# A minibinder for a Chloroflexota HEPN domain

The target, a HEPN domain-containing protein from a Chloroflexota bacterium: MEGHRLQIQEELLLAKQSRIEGNEGRARVCARRAAGAAAQGYFQKVGYGDHTGNTLESLATLKSELDLPERVLRAIEFLLQRVDLDHNLPCDVDLIDEAAIVIQYLENGLKDQLSPDS

The starting binder, 92 residues long: MRRRIERLLREVEFYVRRVGDEWLRRQFERIKRAVERGQYKKAEQLIEEMLNAGYSLLGKIPETAPASKEDAADLIEELKELAEAARAVARA

This is the structural model for those sequences.
Amino acid sequence: MEGHRLQIQEELLLAKQSRIEGNEGRARVCARRAAGAAAQGYFQKVGYGDHTGNTLESLATLKSELDLPERVLRAIEFLLQRVDLDHNLPCDVDLIDEAAIVIQYLENGLKDQLSPDS
Amino acid sequence: MRRRIERLLREVEFYVRRVGDEWLRRQFERIKRAVERGQYKKAEQLIEEMLNAGYSLLGKIPETAPASKEDAADLIEELKELAEAARAVARA
């Protein structure tokens, strides 16, 4: 069975394992893929069409389509931040933690969007 | 496995376009064709060649372009994931 939840869990596990092994590059790409998969799963469940693009495209769509809390928006911006010719990237940002913030918000949002029966 | 390869090809394609190197773009197209034809051993070899080129490119990007270095480094990590996936299918 293929599902966005399984993909999210796999990418987060790989990110954490990569961190333990000292491979911060792999941890970074896995964290982005986990958050991207969460965005794809969110859009699929709320009926925003077939969202099968890459992780950066999915995160950018999430930022433009939802009214996000400031902390979640900042997390997405850290995950997307790659093209800043005149500025250094922030040091010491933990992209695994930033991805978790996005994922948890989206999972809570899906719980609210599905609305419990009255 | 083949669904994971398809997803990883999309991730690699995105980074190849951002890096903008013509040789990497041509090599990526060869990888796509090999995967489409089920030639996973050939795809693995082509990915390895692309990895070597990626490491060489990373060494040539000046320190004054840190975003370009990060794109090349992330491309390399995605290529490693793709190579692992292709190897797994080739051994099946």

The site centres on a target helix carrying Arg26, Arg28, Val29, Arg32 and Arg33. Around it lie the Thr52 to Leu56 stretch, a loop containing Arg82, Val83 and Leu85, and a helix bearing Glu10 and Glu11.

Every structure here is a model, and every binding outcome is predicted from it rather than measured. Each step changes the working design, meaning the best binder so far, and is compared with it. We begin with a binder that cannot be placed reliably on the target.

## Helices 1 and 4 against the central face

Step 1, Phe14Glu in binder helix 1, renders the binder more potent in prediction. The complex now has a defined arrangement, with Glu14 resting against target Asn54. A carboxylate plausibly suits this polar neighbour and the positive surface nearby better than a ring does. This becomes the working design.

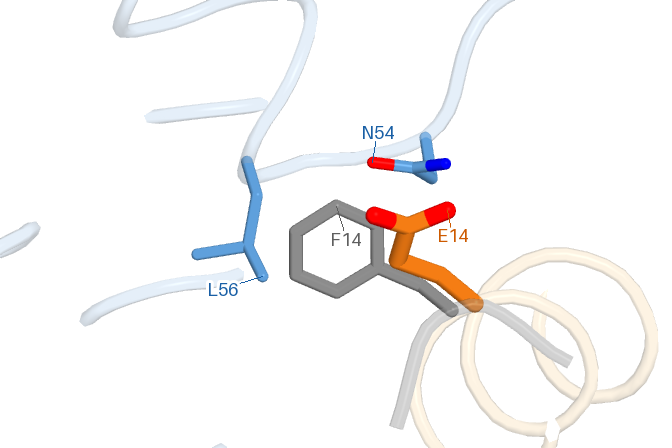
Phe14Glu near target Asn54 and Leu56, with the old side chain gray, the new one orange and target residues blue. Only one of the repeated predictions is pictured each time, with dashes for its possible hydrogen bonds; the description keeps to bonds found in a majority of the models.

In step 2, Asp71Phe/Glu77Thr is predicted to bind worse. In helix 4, Asp71 grazes target Arg82, while Glu77 lies over target Gly25 and Val29 and hydrogen-bonds to the Arg26 backbone. The variant has no reliable placement, perhaps because it removes acids facing a basic surface. Either swap could be responsible.

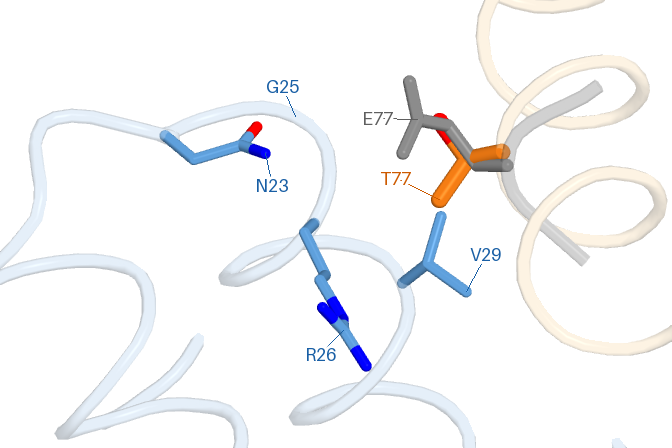
Glu77Thr near target Gly25, Arg26 and Val29.

The Tyr15Phe variant of step 3 ranks far lower for predicted binding. Tyr15, in helix 1, hydrogen-bonds to target Arg32 and leans on target Leu56. Phenylalanine keeps the ring, yet the docking becomes uncertain, which points to the hydroxyl as an anchor.

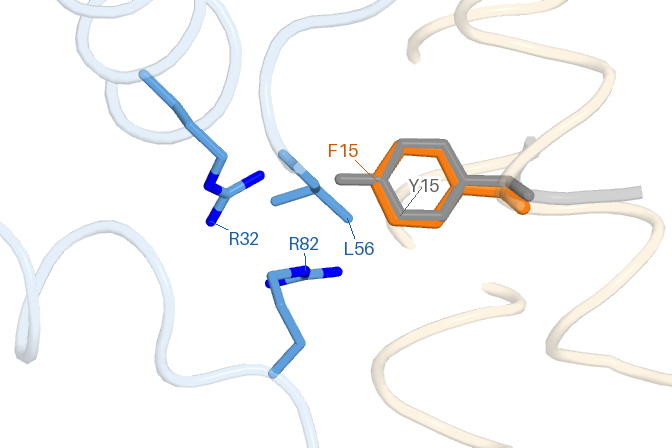
Tyr15Phe beside target Arg32, Leu56 and Arg82.

Step 4, Glu14Lys/Glu78Asp, is predicted to make the binder much less potent. Glu14 meets target Asn54, and Glu78 in helix 4 forms a salt bridge with target Arg33. Reversing one charge and shortening the other side chain could each explain why no clear complex emerges.

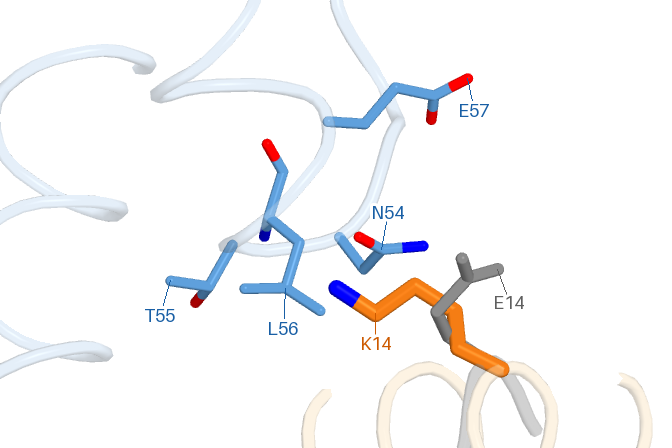
Glu14Lys, laid onto the earlier design's pose, near target Asn54 and Leu56.

In step 5, Leu8Pro/Glu11Arg is expected to bind far worse. Both binder residues touch target Arg33, and Glu11 also sits against Asn54 and hydrogen-bonds to the backbone and side chain of Thr55. The binder no longer settles on the site. Proline may distort helix 1, and arginine cannot accept hydrogen bonds as a carboxylate does.

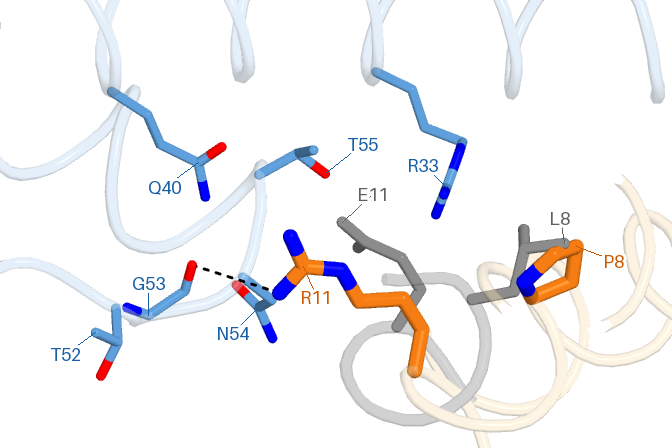
Leu8Pro/Glu11Arg near target Arg33, Asn54 and Thr55.

Step 6 gives Arg18Gln/Glu77Lys, which ranks far lower in the calculation. Arg18 in helix 1 covers target Leu56, and Glu77 engages the backbone of target Arg26. Neither contact can be followed in the poorly placed variant. A lysine among arginines is an obvious suspect, but the glutamine may also contribute.

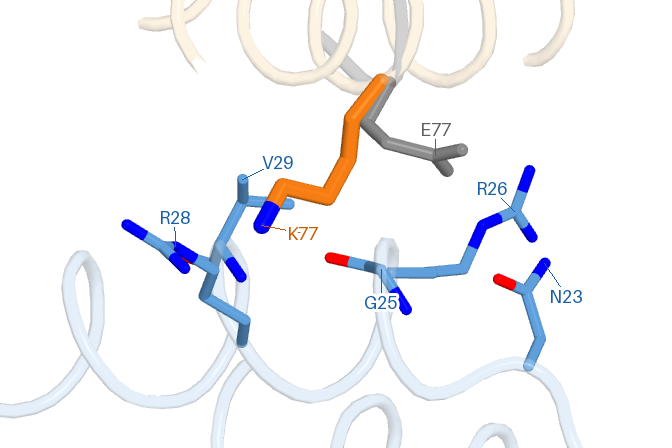
Glu77Lys, laid onto the earlier design's pose, near target Gly25, Arg26 and Val29.

## Around target Arg26, Arg33 and Asn54

Step 7, Glu81Trp, renders the binder much less potent in the model. From helix 4, Glu81 forms salt bridges with target Arg26 and Arg33. Tryptophan brings bulk and no charge to this pair, which likely explains why the placement becomes unreliable.

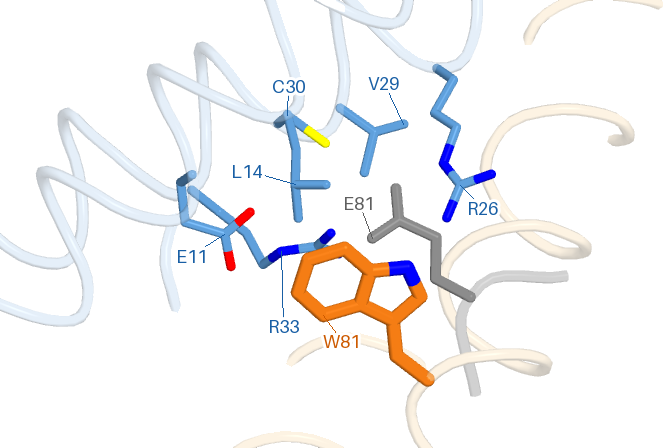
Glu81Trp near target Arg26, Val29 and Arg33.

In step 8, Glu11Lys/Glu84Pro is predicted to bind far worse, and its position on the target is uncertain. Binder Glu11 supplies the hydrogen bonds to target Thr55, and Glu84 pairs with target Arg26. Both carboxylates go, and proline may strain helix 4 as well, so the cause cannot be separated.

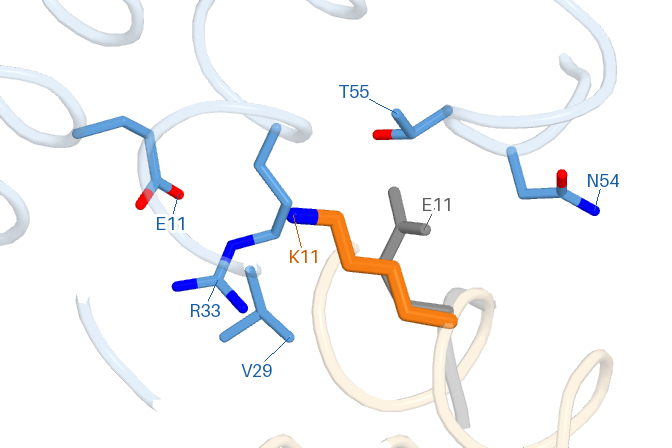
Glu11Lys, laid onto the earlier design's pose, near target Arg33, Asn54 and Thr55.

The Glu14Leu variant of step 9 ranks lower for predicted binding. With leucine in place of the glutamate beside target Asn54, the complex loses definition. Glutamate has now outperformed both phenylalanine and leucine, suggesting that hydrophobic bulk is no substitute for the acid. The working design still carries only Phe14Glu.

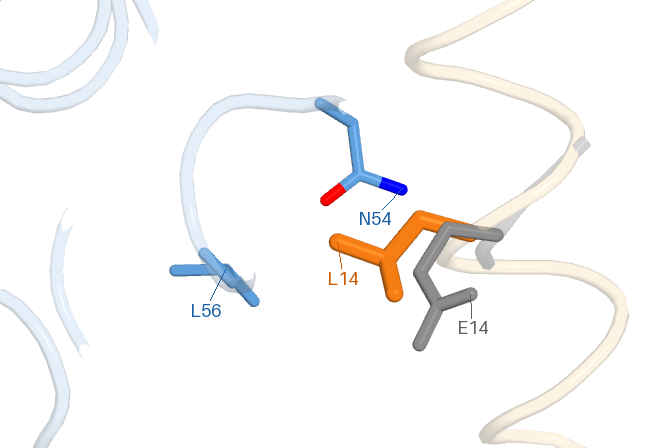
Glu14Leu near target Asn54 and Leu56.

Step 10, Ser68Thr/Glu81Asp, is predicted to make the binder much more potent. Position 68, in helix 4, has no lasting target contact with either residue. Asp81 keeps the salt bridges to target Arg26 and Arg33, though it no longer lies along Arg26. Meanwhile, binder Glu77 comes to rest on Arg26, and binder Arg10 gains a hydrogen bond to the backbone of target Thr52. The shorter acid may let the helices seat better, but its effect is not isolated from the threonine's. Both swaps carry forward.

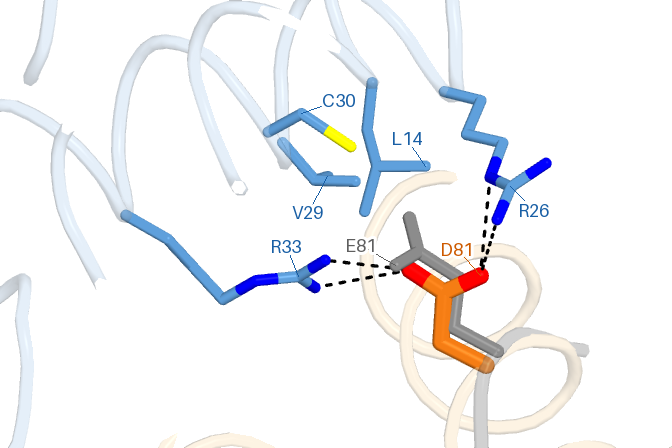
Glu81Asp near target Arg26, Val29 and Arg33.

In step 11, Pro66Lys/Asp81His is computed to bind far worse. Pro66, in helix 4, touches target Val83 and His87, and Asp81 holds the Arg26 and Arg33 pair. A flexible lysine and a largely neutral histidine seem poor replacements, and the model finds no dependable docking.

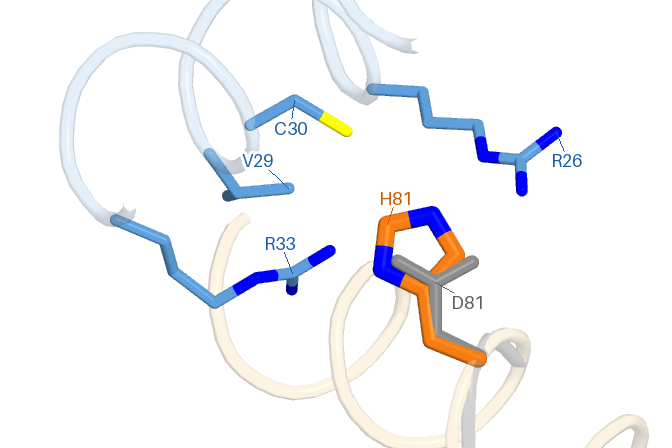
Asp81His, laid onto the earlier design's pose, near target Arg26 and Arg33.

Step 12 gives Glu11Phe/Asp74Asn, which ranks far lower in prediction. Asp74, in helix 4, bridges target Arg28 and Arg32 while touching Val29. Asparagine keeps its shape without its charge, and phenylalanine cannot make Glu11's hydrogen bonds to target Thr55. Either loss could account for the ill-defined complex.

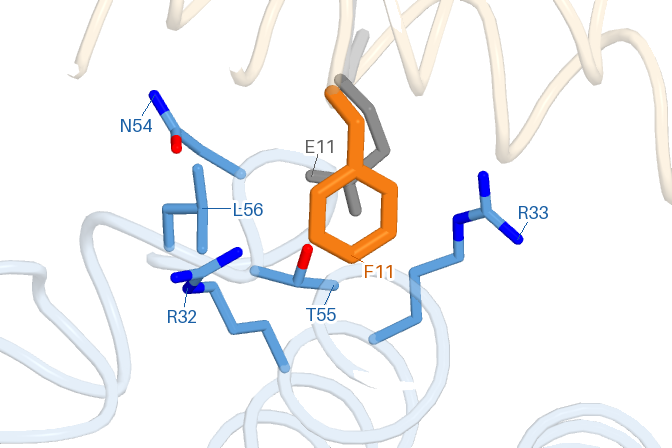
Glu11Phe near target Arg33, Asn54 and Thr55.

Step 13, Asp81Trp, is expected to leave the binder much less potent. The carboxylate shared by target Arg26 and Arg33 is gone, and so is any reliable placement. This echoes step 7 and strengthens the case for an acid over a large ring here.

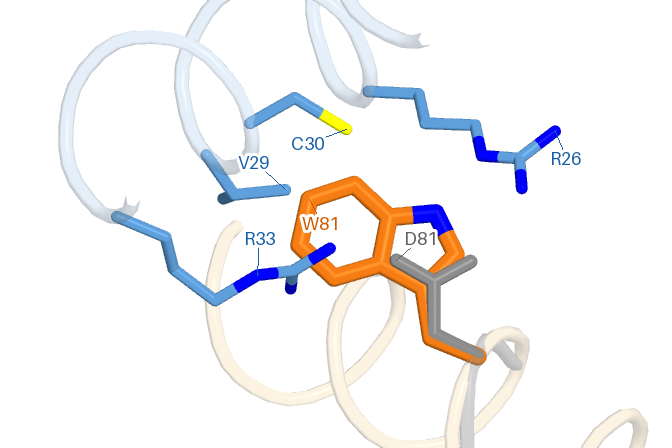
Asp81Trp, laid onto the earlier design's pose, near target Arg26 and Arg33.

## The target's Arg82 loop and the surrounding binder

In step 14, Lys41Glu/Glu70Ser is predicted to bind better. Position 41, in helix 3, makes no persistent target contact before or after. In helix 4, Ser70 gives up the glutamate's salt bridge to target Arg28, stays against Arg82 and gains a hydrogen bond to the Val83 backbone. A small hydroxyl may fit this loop better, although Glu41 could help by making the binder more negative. Both swaps join the working design.

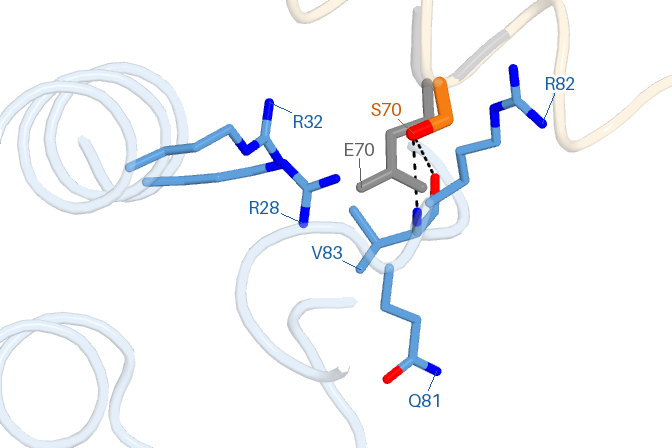
Glu70Ser near target Arg28, Arg82 and Val83.

The Leu58Tyr/Asp81Asn variant of step 15 ranks far lower for computed binding. Position 58, in helix 3, merely trades a glancing contact with target Leu85 for one with target Asp84. Asn81 touches and hydrogen-bonds to target Arg26, but the salt bridges to Arg26 and Arg33 disappear. Binder Glu78 gains contact with target Val29, and binder Arg4 no longer crowds the like-charged Arg26, evidently without compensating. The lost charge is the likelier cause, though the tyrosine is not tested alone.

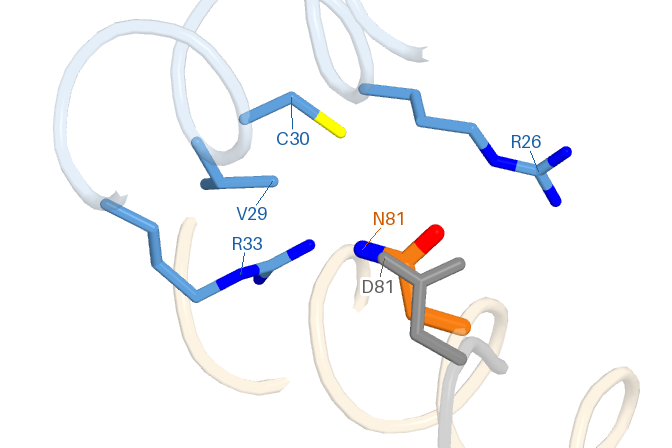
Asp81Asn near target Arg26, Val29 and Arg33.

Step 16, Thr64Ser, renders the binder neither appreciably more nor less potent in prediction. Neither residue in this binder loop keeps contact with the target, so the methyl group seems to matter little. Thr64 stays.

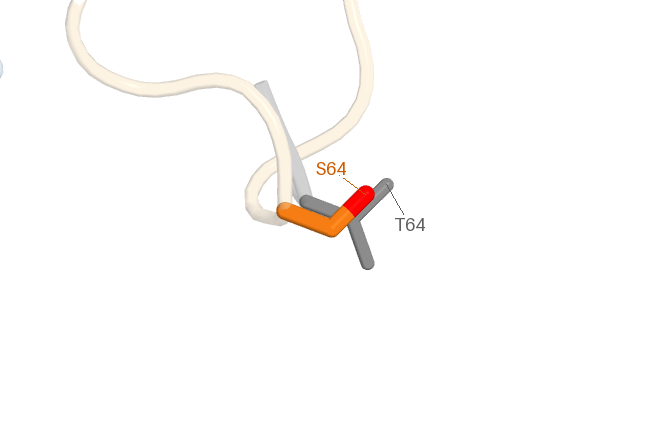
Thr64Ser, with no target residue close enough to be drawn.

## The assembled interface

The best design overall comes from step 14 and carries Phe14Glu/Lys41Glu/Ser68Thr/Glu70Ser/Glu81Asp. It is predicted to bind far better than the start, through a confidently modelled interface.

Its sequence: MRRRIERLLREVEEYVRRVGDEWLRRQFERIKRAVERGQYEKAEQLIEEMLNAGYSLLGKIPETAPATKSDAADLIEELKDLAEAARAVARA

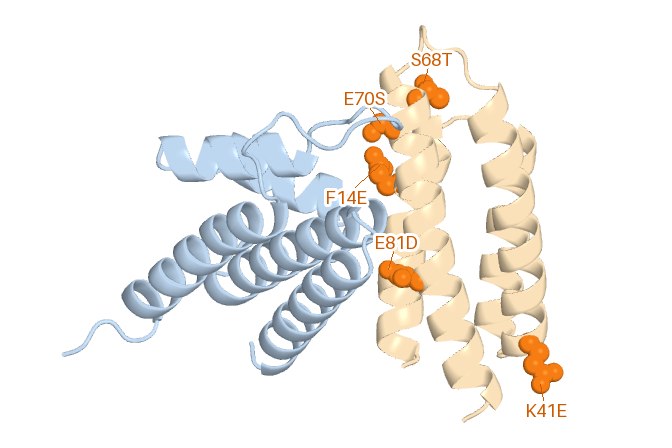
The final complex, with the target pale blue, the binder pale orange and side chains that differ from the start as orange spheres.

## What this target wants

The predictions favor a row of acids along binder helix 4, matched to the target's arginines. Asp71 meets Arg82, Asp74 meets Arg28 and Arg32, Glu78 meets Arg33, Asp81 meets Arg26 and Arg33, and Glu84 meets Arg26. Binder Glu77 covers target Gly25, Arg26 and Val29. At the edge, a small polar residue at binder position 70 can reach the target's Val83 backbone. The preferences for Ser70 and for aspartate over glutamate at 81 both come from paired swaps.

On helix 1, the models favor glutamate at 11 for target Thr55, glutamate at 14 beside target Asn54 and Leu56, and tyrosine at 15 for its hydrogen bond to target Arg32. Binder Arg4 and Arg7 find a place opposite the target's acidic patch at Glu10 and Glu11.

The clearest things to avoid, on these predictions, are a hydrophobic residue at 14, removing the hydroxyl at 15, and tryptophan at 81. Paired swaps also argue, less directly, against neutralising or reversing the acids at 11, 74, 77 and 81, and against introducing proline into either contact helix.